# Reading a nanobody interface on an ANTAR domain protein

Our target was an ANTAR domain-containing protein from Streptomyces, possibly just one domain of the full protein.

Target sequence: MHWSTEPARADDVITRVQSVIASKATLEIAKGMIAQYADTTITEAAQLLTAYARQRRLRLTDTVQALVTRGMNPAAVVEAKPRT

The site took in helical residues Y37, A38, E44, Q47, L48, A51, Y52, Q55, R56, V78 and E79, along with loop residues D39, T40, A80, K81 and P82. Facing it was a nanobody, numbered here sequentially along its chain rather than by an antibody scheme.

Starting nanobody: DVQLVESGGGVVQPGGSLRLSCVASGYTSGINSMGWYRQAPGKEREKVAHIWRVGIIFYADSAKGRFTISRDESKNTVYLQMNSLRPEDTAAYYCRARNFGRGLDYWGQGTLVTVSS

In silico complex, binder last:
């Protein structure tokens, strides 16, 4: 009568794994966008991206998605001021 | 609209130290990174170190462990502390500032560092 989420638990695991894989792929794309914009290395771009998200208390994955979908310009990451 | 003035170069013996300074003036609010390049006679200009506005620092392999870049934001000044200097560090050292929002690069006139045995 009341449905359990038992089938959804297996689908939830698969969905989480697929989300992690997609997040890794979009993370690499976002690093590449920043590295190209800033004329710098992937390592340096990753540090800029992580610092941006951390200082603004954003999830890294949300920041990455915004970059990849063009909701956010790489300039925002590169031109960011440190938080006071 | 931005001027960069380097100072602190000179002649030093191997193993010695020098501290370079780069003072930025003019419209500095748009500068996103500042750093040091060097060019030895007959060689291409190479990156030494950069500091990003957000505080991220990068060193070339040749600089790691011997050189330290730092920033005093109140003075719009970037420093390069160079320790354990070697004859191969002999070069003209140039300050570079980048404004990515406007697509502009700024270079100083350079300061000469000579490490002689």
């Amino acid at each position: 009568m009341h449905w359990s989420t038992e089938p959804a638990r297996a689908d939830d695991v698969i969905t989480r794994v697929q989300s992690v894989i997609a997040s890794k792929a979009t993370l690499e794309i976002a690093k590449g966008m920043i590295a190209q914009y800033a004329d710098t290395t992937i390592t340096e771009a990753a540090q800029l991206l992580t610092a941006y998200a951390r200082q603004r208390r954003l999830r890294l994955t949300d920041t990455v998605q915004a970059l990849v979908t063009r909701g956010m310009n790489p300039a925002a990451v590169v031109e960011a001021k440190p938080r006071t | 609209d931005v001027q960069l003035v380097e100072s602190g170069g000179g002649v030093v013996q191997p193993g010695g130290s020098l501290r370079l300074s780069c003072v930025a003036s003019g419209y500095t609010s748009g500068i996103n990174s500042m750093g040091w390049y060097r060019q030895a006679p007959g060689k291409e200009r190479e990156k030494v170190a950069h500091i990003w506005r957000v505080g991220i620092i990068f060193y070339a392999d040749s600089a790691k462990g011997r050189f330290t870049i730092s920033r005093d934001e109140s003075k719009n000044t970037v420093y390069l502390q160079m320790n354990s200097l070697r004859p191969e560090d002999t070069a003209a050292y140039y300050c570079r500032a980048r404004n990515f929002g406007r697509g502009l690069d700024y270079w100083g006139q350079g300061t000469l560092v000579t490490v002689s045995s």

Every structure and every effect on binding that follows was computed, not measured. Each variant carried one mutation in the nanobody and was compared with the reference, the best design up to that point.

## 1. G101W

Let's begin in CDR3, where G101 made a backbone hydrogen bond to the target's E79. Replacing it with tryptophan was predicted to destabilize the complex. The variant could not be placed reliably on the target. Glycine permits close approach and unusual backbone angles, and a large ring may have interfered with either.

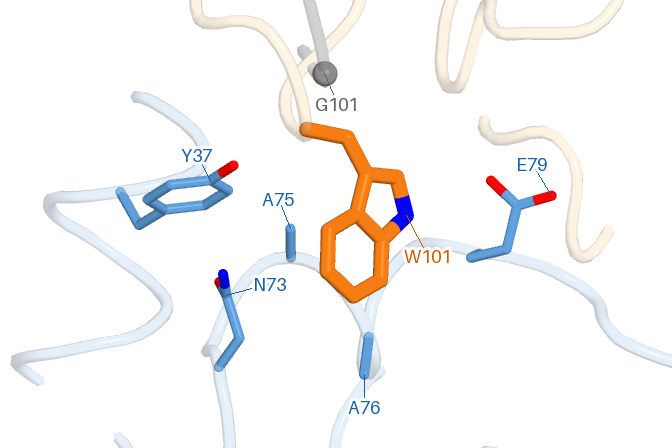
G101W near target Y37, A76 and E79, with the old side chain in gray, the new one in orange and target residues in blue. These views use one predicted model apiece and draw its polar contacts as dashes; some don't hold up in repeat predictions, and the text doesn't count them.

## 2. I57L

In CDR2, I57 only grazed the target's Q47. With I57L, predicted stability was essentially unchanged, so the reference stayed. Leucine grazed Q47 too, and at such a peripheral position the branching of the side chain probably mattered little.

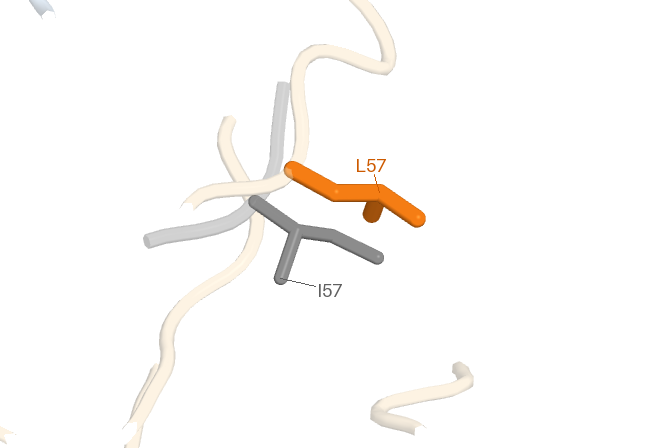
A close-up of I57L, with no target residue near enough to be drawn.

## 3. R98Y

Back in CDR3, R98 donated a hydrogen bond to the backbone of target A38. The R98Y mutation was predicted to destabilize the complex. No trustworthy binding geometry emerged. Tyrosine can donate a hydrogen bond, but it lacks arginine's flexibility and positive charge, which may have counted beside the target's acidic D39.

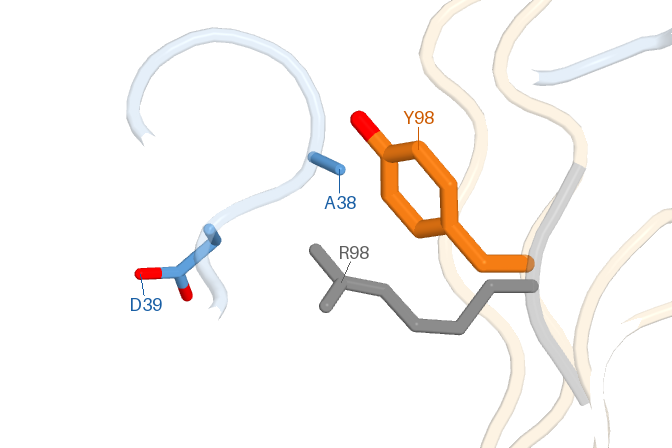
R98Y beside target A38 and D39.

## 4. F58D

The ring of F58, in CDR2, rested against the target's E44. Aspartate in its place gave a complex predicted to be less stable. Its arrangement was uncertain, but consider the chemistry: the mutation removed a broad surface and put a negative charge near a glutamate, plausibly causing repulsion.

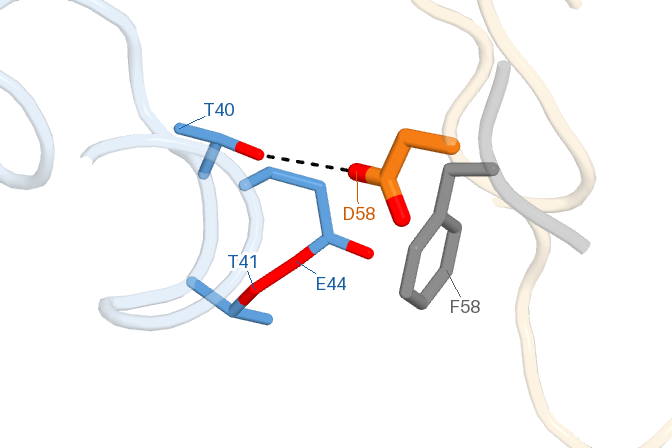
F58D with target T40, T41 and E44.

## 5. R98I

Here isoleucine replaced R98, the hydrogen-bond donor to the target's A38 backbone. This was predicted to destabilize the complex, and the variant's position on the target remained unresolved. A short hydrocarbon side chain had presumably little to offer a backbone carbonyl or the neighboring D39.

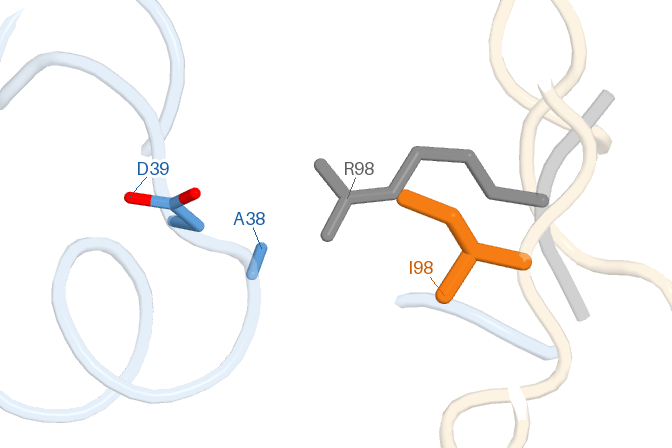
Target A38 and D39 around R98I.

## 6. R98F

R98F put a phenyl ring in place of that same arginine and its bond to target A38. Predicted stability fell, again without a dependable model of the complex. Tyrosine, isoleucine and phenylalanine had all fared poorly, suggesting that hydrophobic bulk could not stand in for a long, positively charged side chain here.

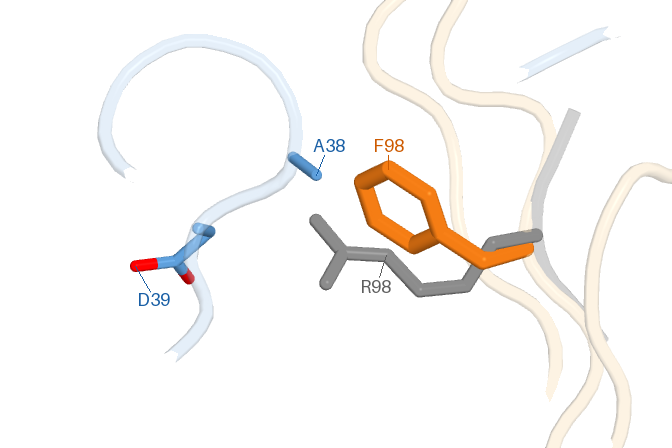
R98F shown with target A38 and D39.

## 7. R53S

Now look at R53 in CDR2, which lay against the target's K81 with the two positive charges close together. Shortening it to serine was predicted neither to stabilize nor to destabilize the complex, and the reference was kept. The new contacts could not be established. Relief from repulsion may have offset lost packing, though that is only a guess.

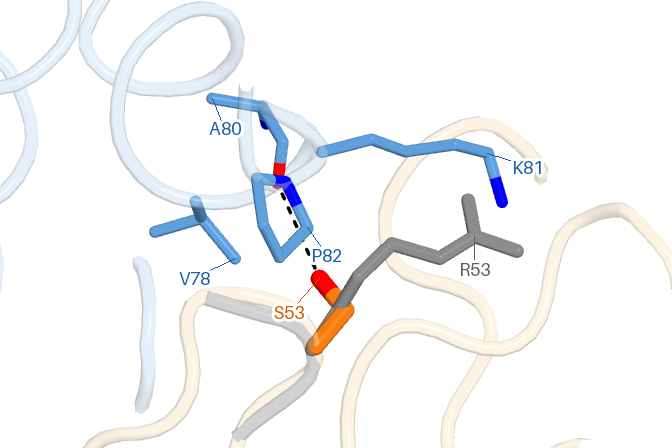
R53S near target V78, A80, K81 and P82.

## 8. F58Y

F58Y added a hydroxyl to the CDR2 ring that leaned on target E44. Predicted stability stayed about level, and the mutation was not adopted. The binding geometry was too uncertain to interpret. Still, the contrast with aspartate suggested that this position accepted a neutral aromatic more readily than a small acid.

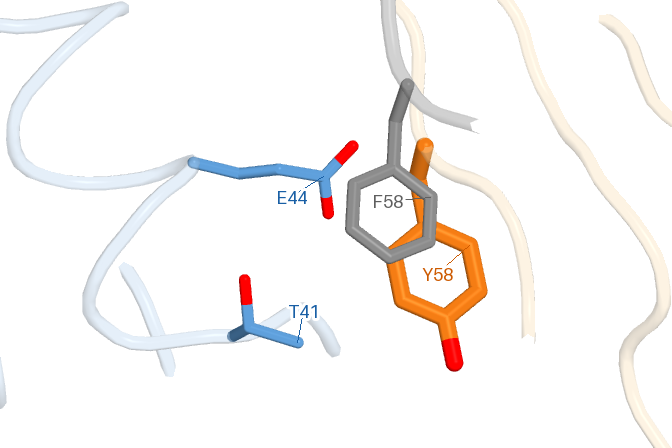
F58Y next to target T41 and E44.

## 9. I56W

I56, also in CDR2, sat against Q47, L48 and A51 on a target helix. Tryptophan there was predicted to destabilize the complex. No reliable placement was found, and a reasonable inference is that the indole was too bulky for a surface that isoleucine already fitted.

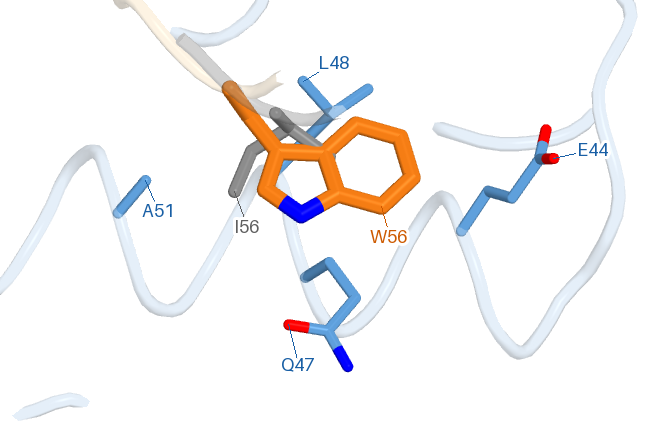
I56W facing target E44, Q47, L48 and A51.

## 10. R53K

R53K exchanged one positive side chain for another at the contact with target K81. The predicted effect was neutral, leaving the reference in place. Lysine made no lasting contact with the target. Elsewhere, the nanobody's N32 shifted from target E79 to V78, and R98 lost its bond to target A38. Neither that particular bond nor the packing on K81 appeared essential.

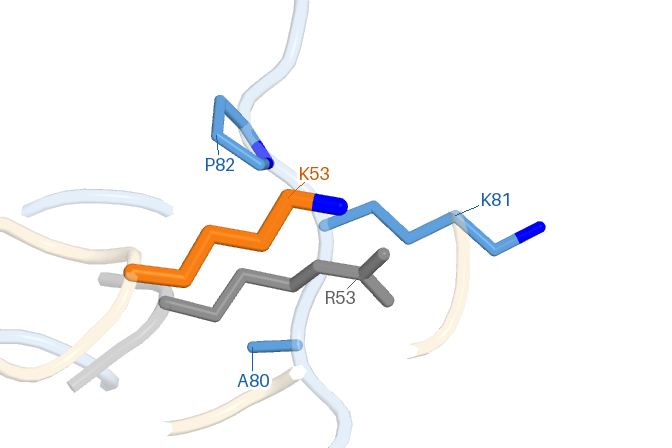
R53K alongside target A80, K81 and P82.

## 11. V54I

V54 in CDR2 made only glancing contact with target L48, A51, Q55, A80 and P82. Lengthening it to isoleucine was predicted to stabilize the complex greatly, and this variant became the reference.

I54 now nestled against target A51, Y52 and Q55, and its backbone formed a hydrogen bond to Q55. One extra carbon had probably filled space that valine left open. The gain came even though R98 lost its bond to the target's A38 backbone.

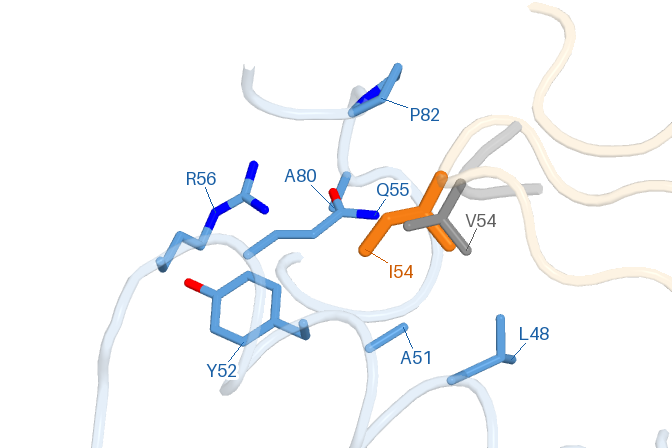
V54I among target L48, A51, Y52, Q55, A80 and P82.

## 12. N32S

Turn to CDR1, where N32 pressed against the target's E79. N32S, added to V54I, was predicted to stabilize the complex and was carried forward. Serine merely brushed target V78 and E79, while the nanobody's F100 lost a backbone hydrogen bond to target Y37. The contacts did not explain the gain, although a smaller residue may have eased crowding.

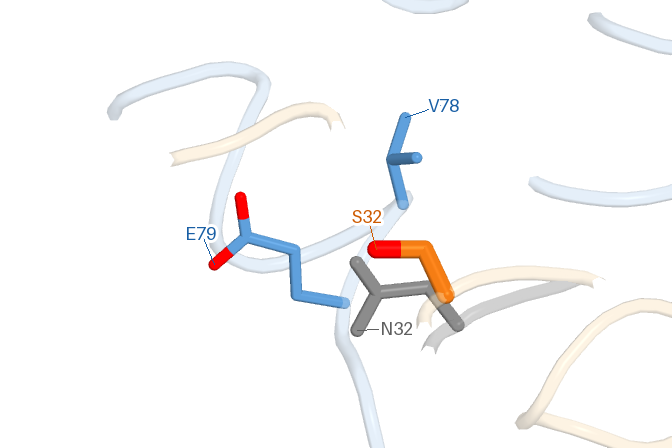
N32S close to target V78 and E79.

## 13. F100L

In CDR3, F100 covered target Y37, A38 and V78. Swapping it for leucine left predicted stability much as it was, so phenylalanine stayed. Leucine kept Y37 and A38 but no longer packed against V78, and R98 regained its bond to the target's A38 backbone. The aromatic ring seemed dispensable, perhaps because the loop could adjust.

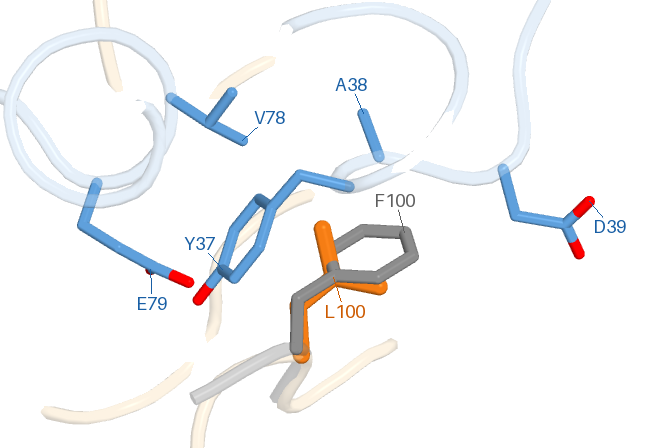
F100L with target Y37, A38, D39, V78 and E79.

## 14. S33I

S33 in CDR1 had no persistent contact with the target. The S33I variant was predicted to stabilize the complex, and it took over as the reference, retaining V54I and N32S.

Isoleucine made no persistent contact either, but its neighbors rearranged. S32 settled against target V78, and H50 and W52 gained packing on target E44. Meanwhile F58 left E44, and R53 gave up packing on target A80 and a hydrogen bond to the target's E79 backbone. The effect was probably indirect, with isoleucine supporting the binding loops from within the nanobody.

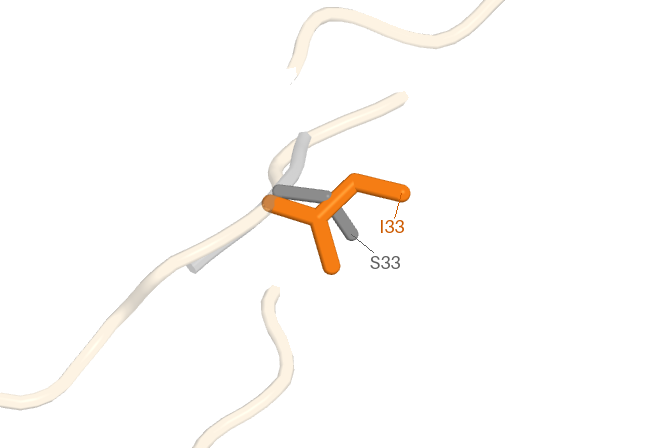
A close-up of S33I, where no target residue lies close enough to be shown.

## 15. F100G

F100G removed the whole side chain that lay over target Y37, A38 and V78. The complex was predicted to be about as stable as before, and the reference did not change. Glycine only skimmed those residues and E79, while R53 picked up target A80 and R98 recovered its bond to target A38. As with leucine, contacts elsewhere may have compensated. Notice that a side chain could look well packed and still be replaceable.

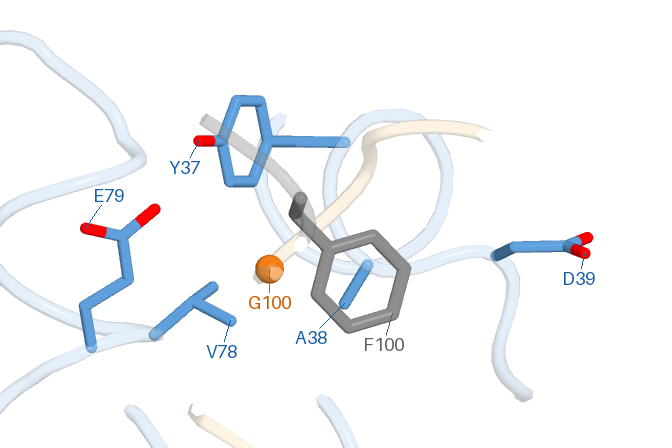
F100G opposite target Y37, A38, D39, V78 and E79.

## 16. I54F

In the reference, I54 packed against target A51, Y52, Q55 and A80, with backbone hydrogen bonds to Q55 and to the backbone of A80. Phenylalanine at this position was predicted to destabilize the complex severely. No credible arrangement was obtained. Taken together, the residues tried here suggested a tight fit: valine a little small, isoleucine well matched, and phenylalanine too large or too rigid.

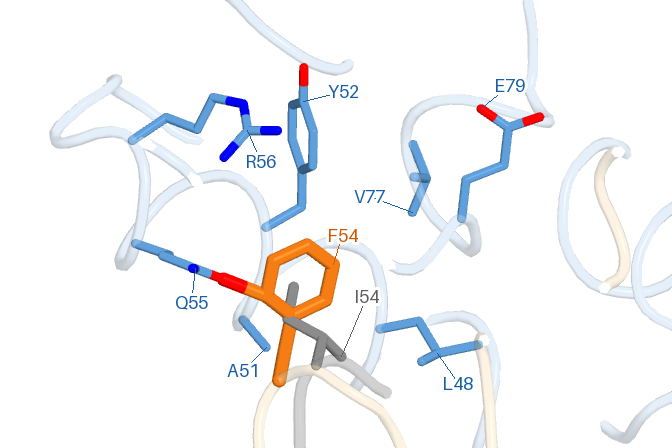
I54F amid target L48, A51, Y52, Q55 and R56.

## 17. W52H

W52 in CDR2 spanned target A38, T40, E44, L48 and V78, and hydrogen-bonded to E44. Changing it to histidine brought a large predicted loss of stability. The variant's placement was unreliable. Histidine can still donate a hydrogen bond, but its smaller, more polar ring probably could not cover the largely nonpolar surface that the indole had.

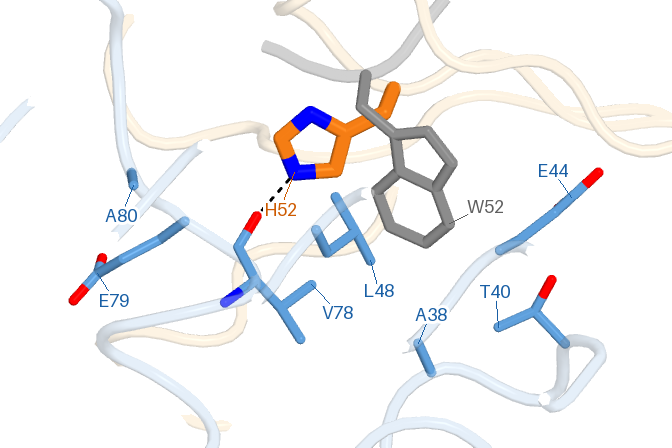
W52H surrounded by target A38, T40, E44, L48 and V78.

## 18. R53G

R53G stripped away the arginine that lay against the like-charged target K81. The mutation was predicted to destabilize the complex. Glycine made only faint contact with target A80, K81 and P82. The nanobody's I31 gained a backbone hydrogen bond to K81, but S32 lost its packing on target V78.

Serine and lysine had been tolerated here, albeit in an earlier reference, so losing arginine alone was an unlikely explanation. Glycine may instead have loosened the loop between W52 and I54.

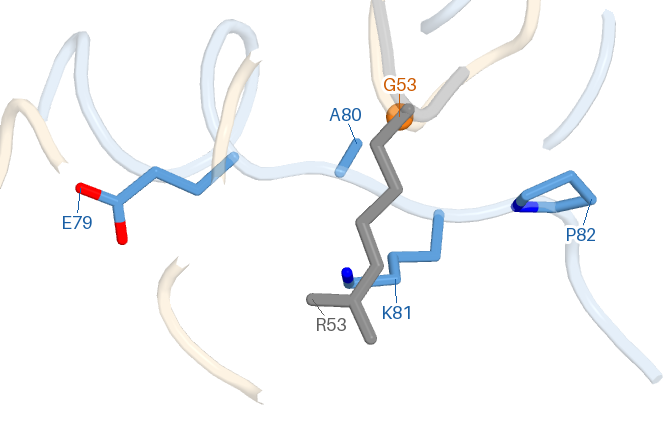
R53G near target E79, A80, K81 and P82.

## The resulting design

The best design combined V54I, N32S and S33I. It was predicted to form a far more stable complex than the starting nanobody, and its interface was modelled with confidence.

Final nanobody: DVQLVESGGGVVQPGGSLRLSCVASGYTSGISIMGWYRQAPGKEREKVAHIWRIGIIFYADSAKGRFTISRDESKNTVYLQMNSLRPEDTAAYYCRARNFGRGLDYWGQGTLVTVSS

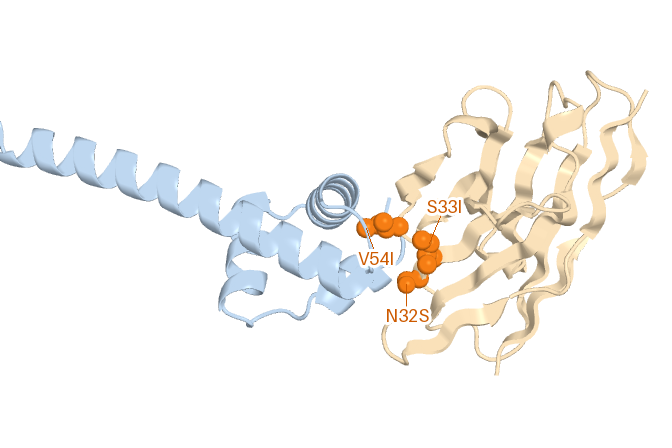
The whole final complex, with the target in pale blue, the nanobody in pale orange and side chains that differ from the start as orange spheres.

## What this target wants from a binder

So what did the predictions favor? Above all, they favored a closely fitted CDR2. Position 52 called for tryptophan, spread across the target's A38, T40, L48 and V78 and hydrogen-bonded to E44, which the nanobody's H50 also engaged. Positions 54 and 56 were best served by isoleucine, the first against target A51, Y52, Q55 and A80, the second against Q47, L48 and A51.

In CDR3, they favored arginine at 98, which formed a salt bridge with target D39 in the final model, and glycine at 101, whose backbone bonded to target Y37 and E79. In CDR1, they favored a small serine at 32, beside target V78 and E79, and an isoleucine at 33 that seemed to act indirectly. Position 100 was permissive, and positions 53, 57 and 58 allowed some substitution.

The predictions argued against bulky aromatics at 54, 56 and 101, a smaller ring at 52, hydrophobic replacements for R98, glycine at 53, and an acid at 58 near the target's E44.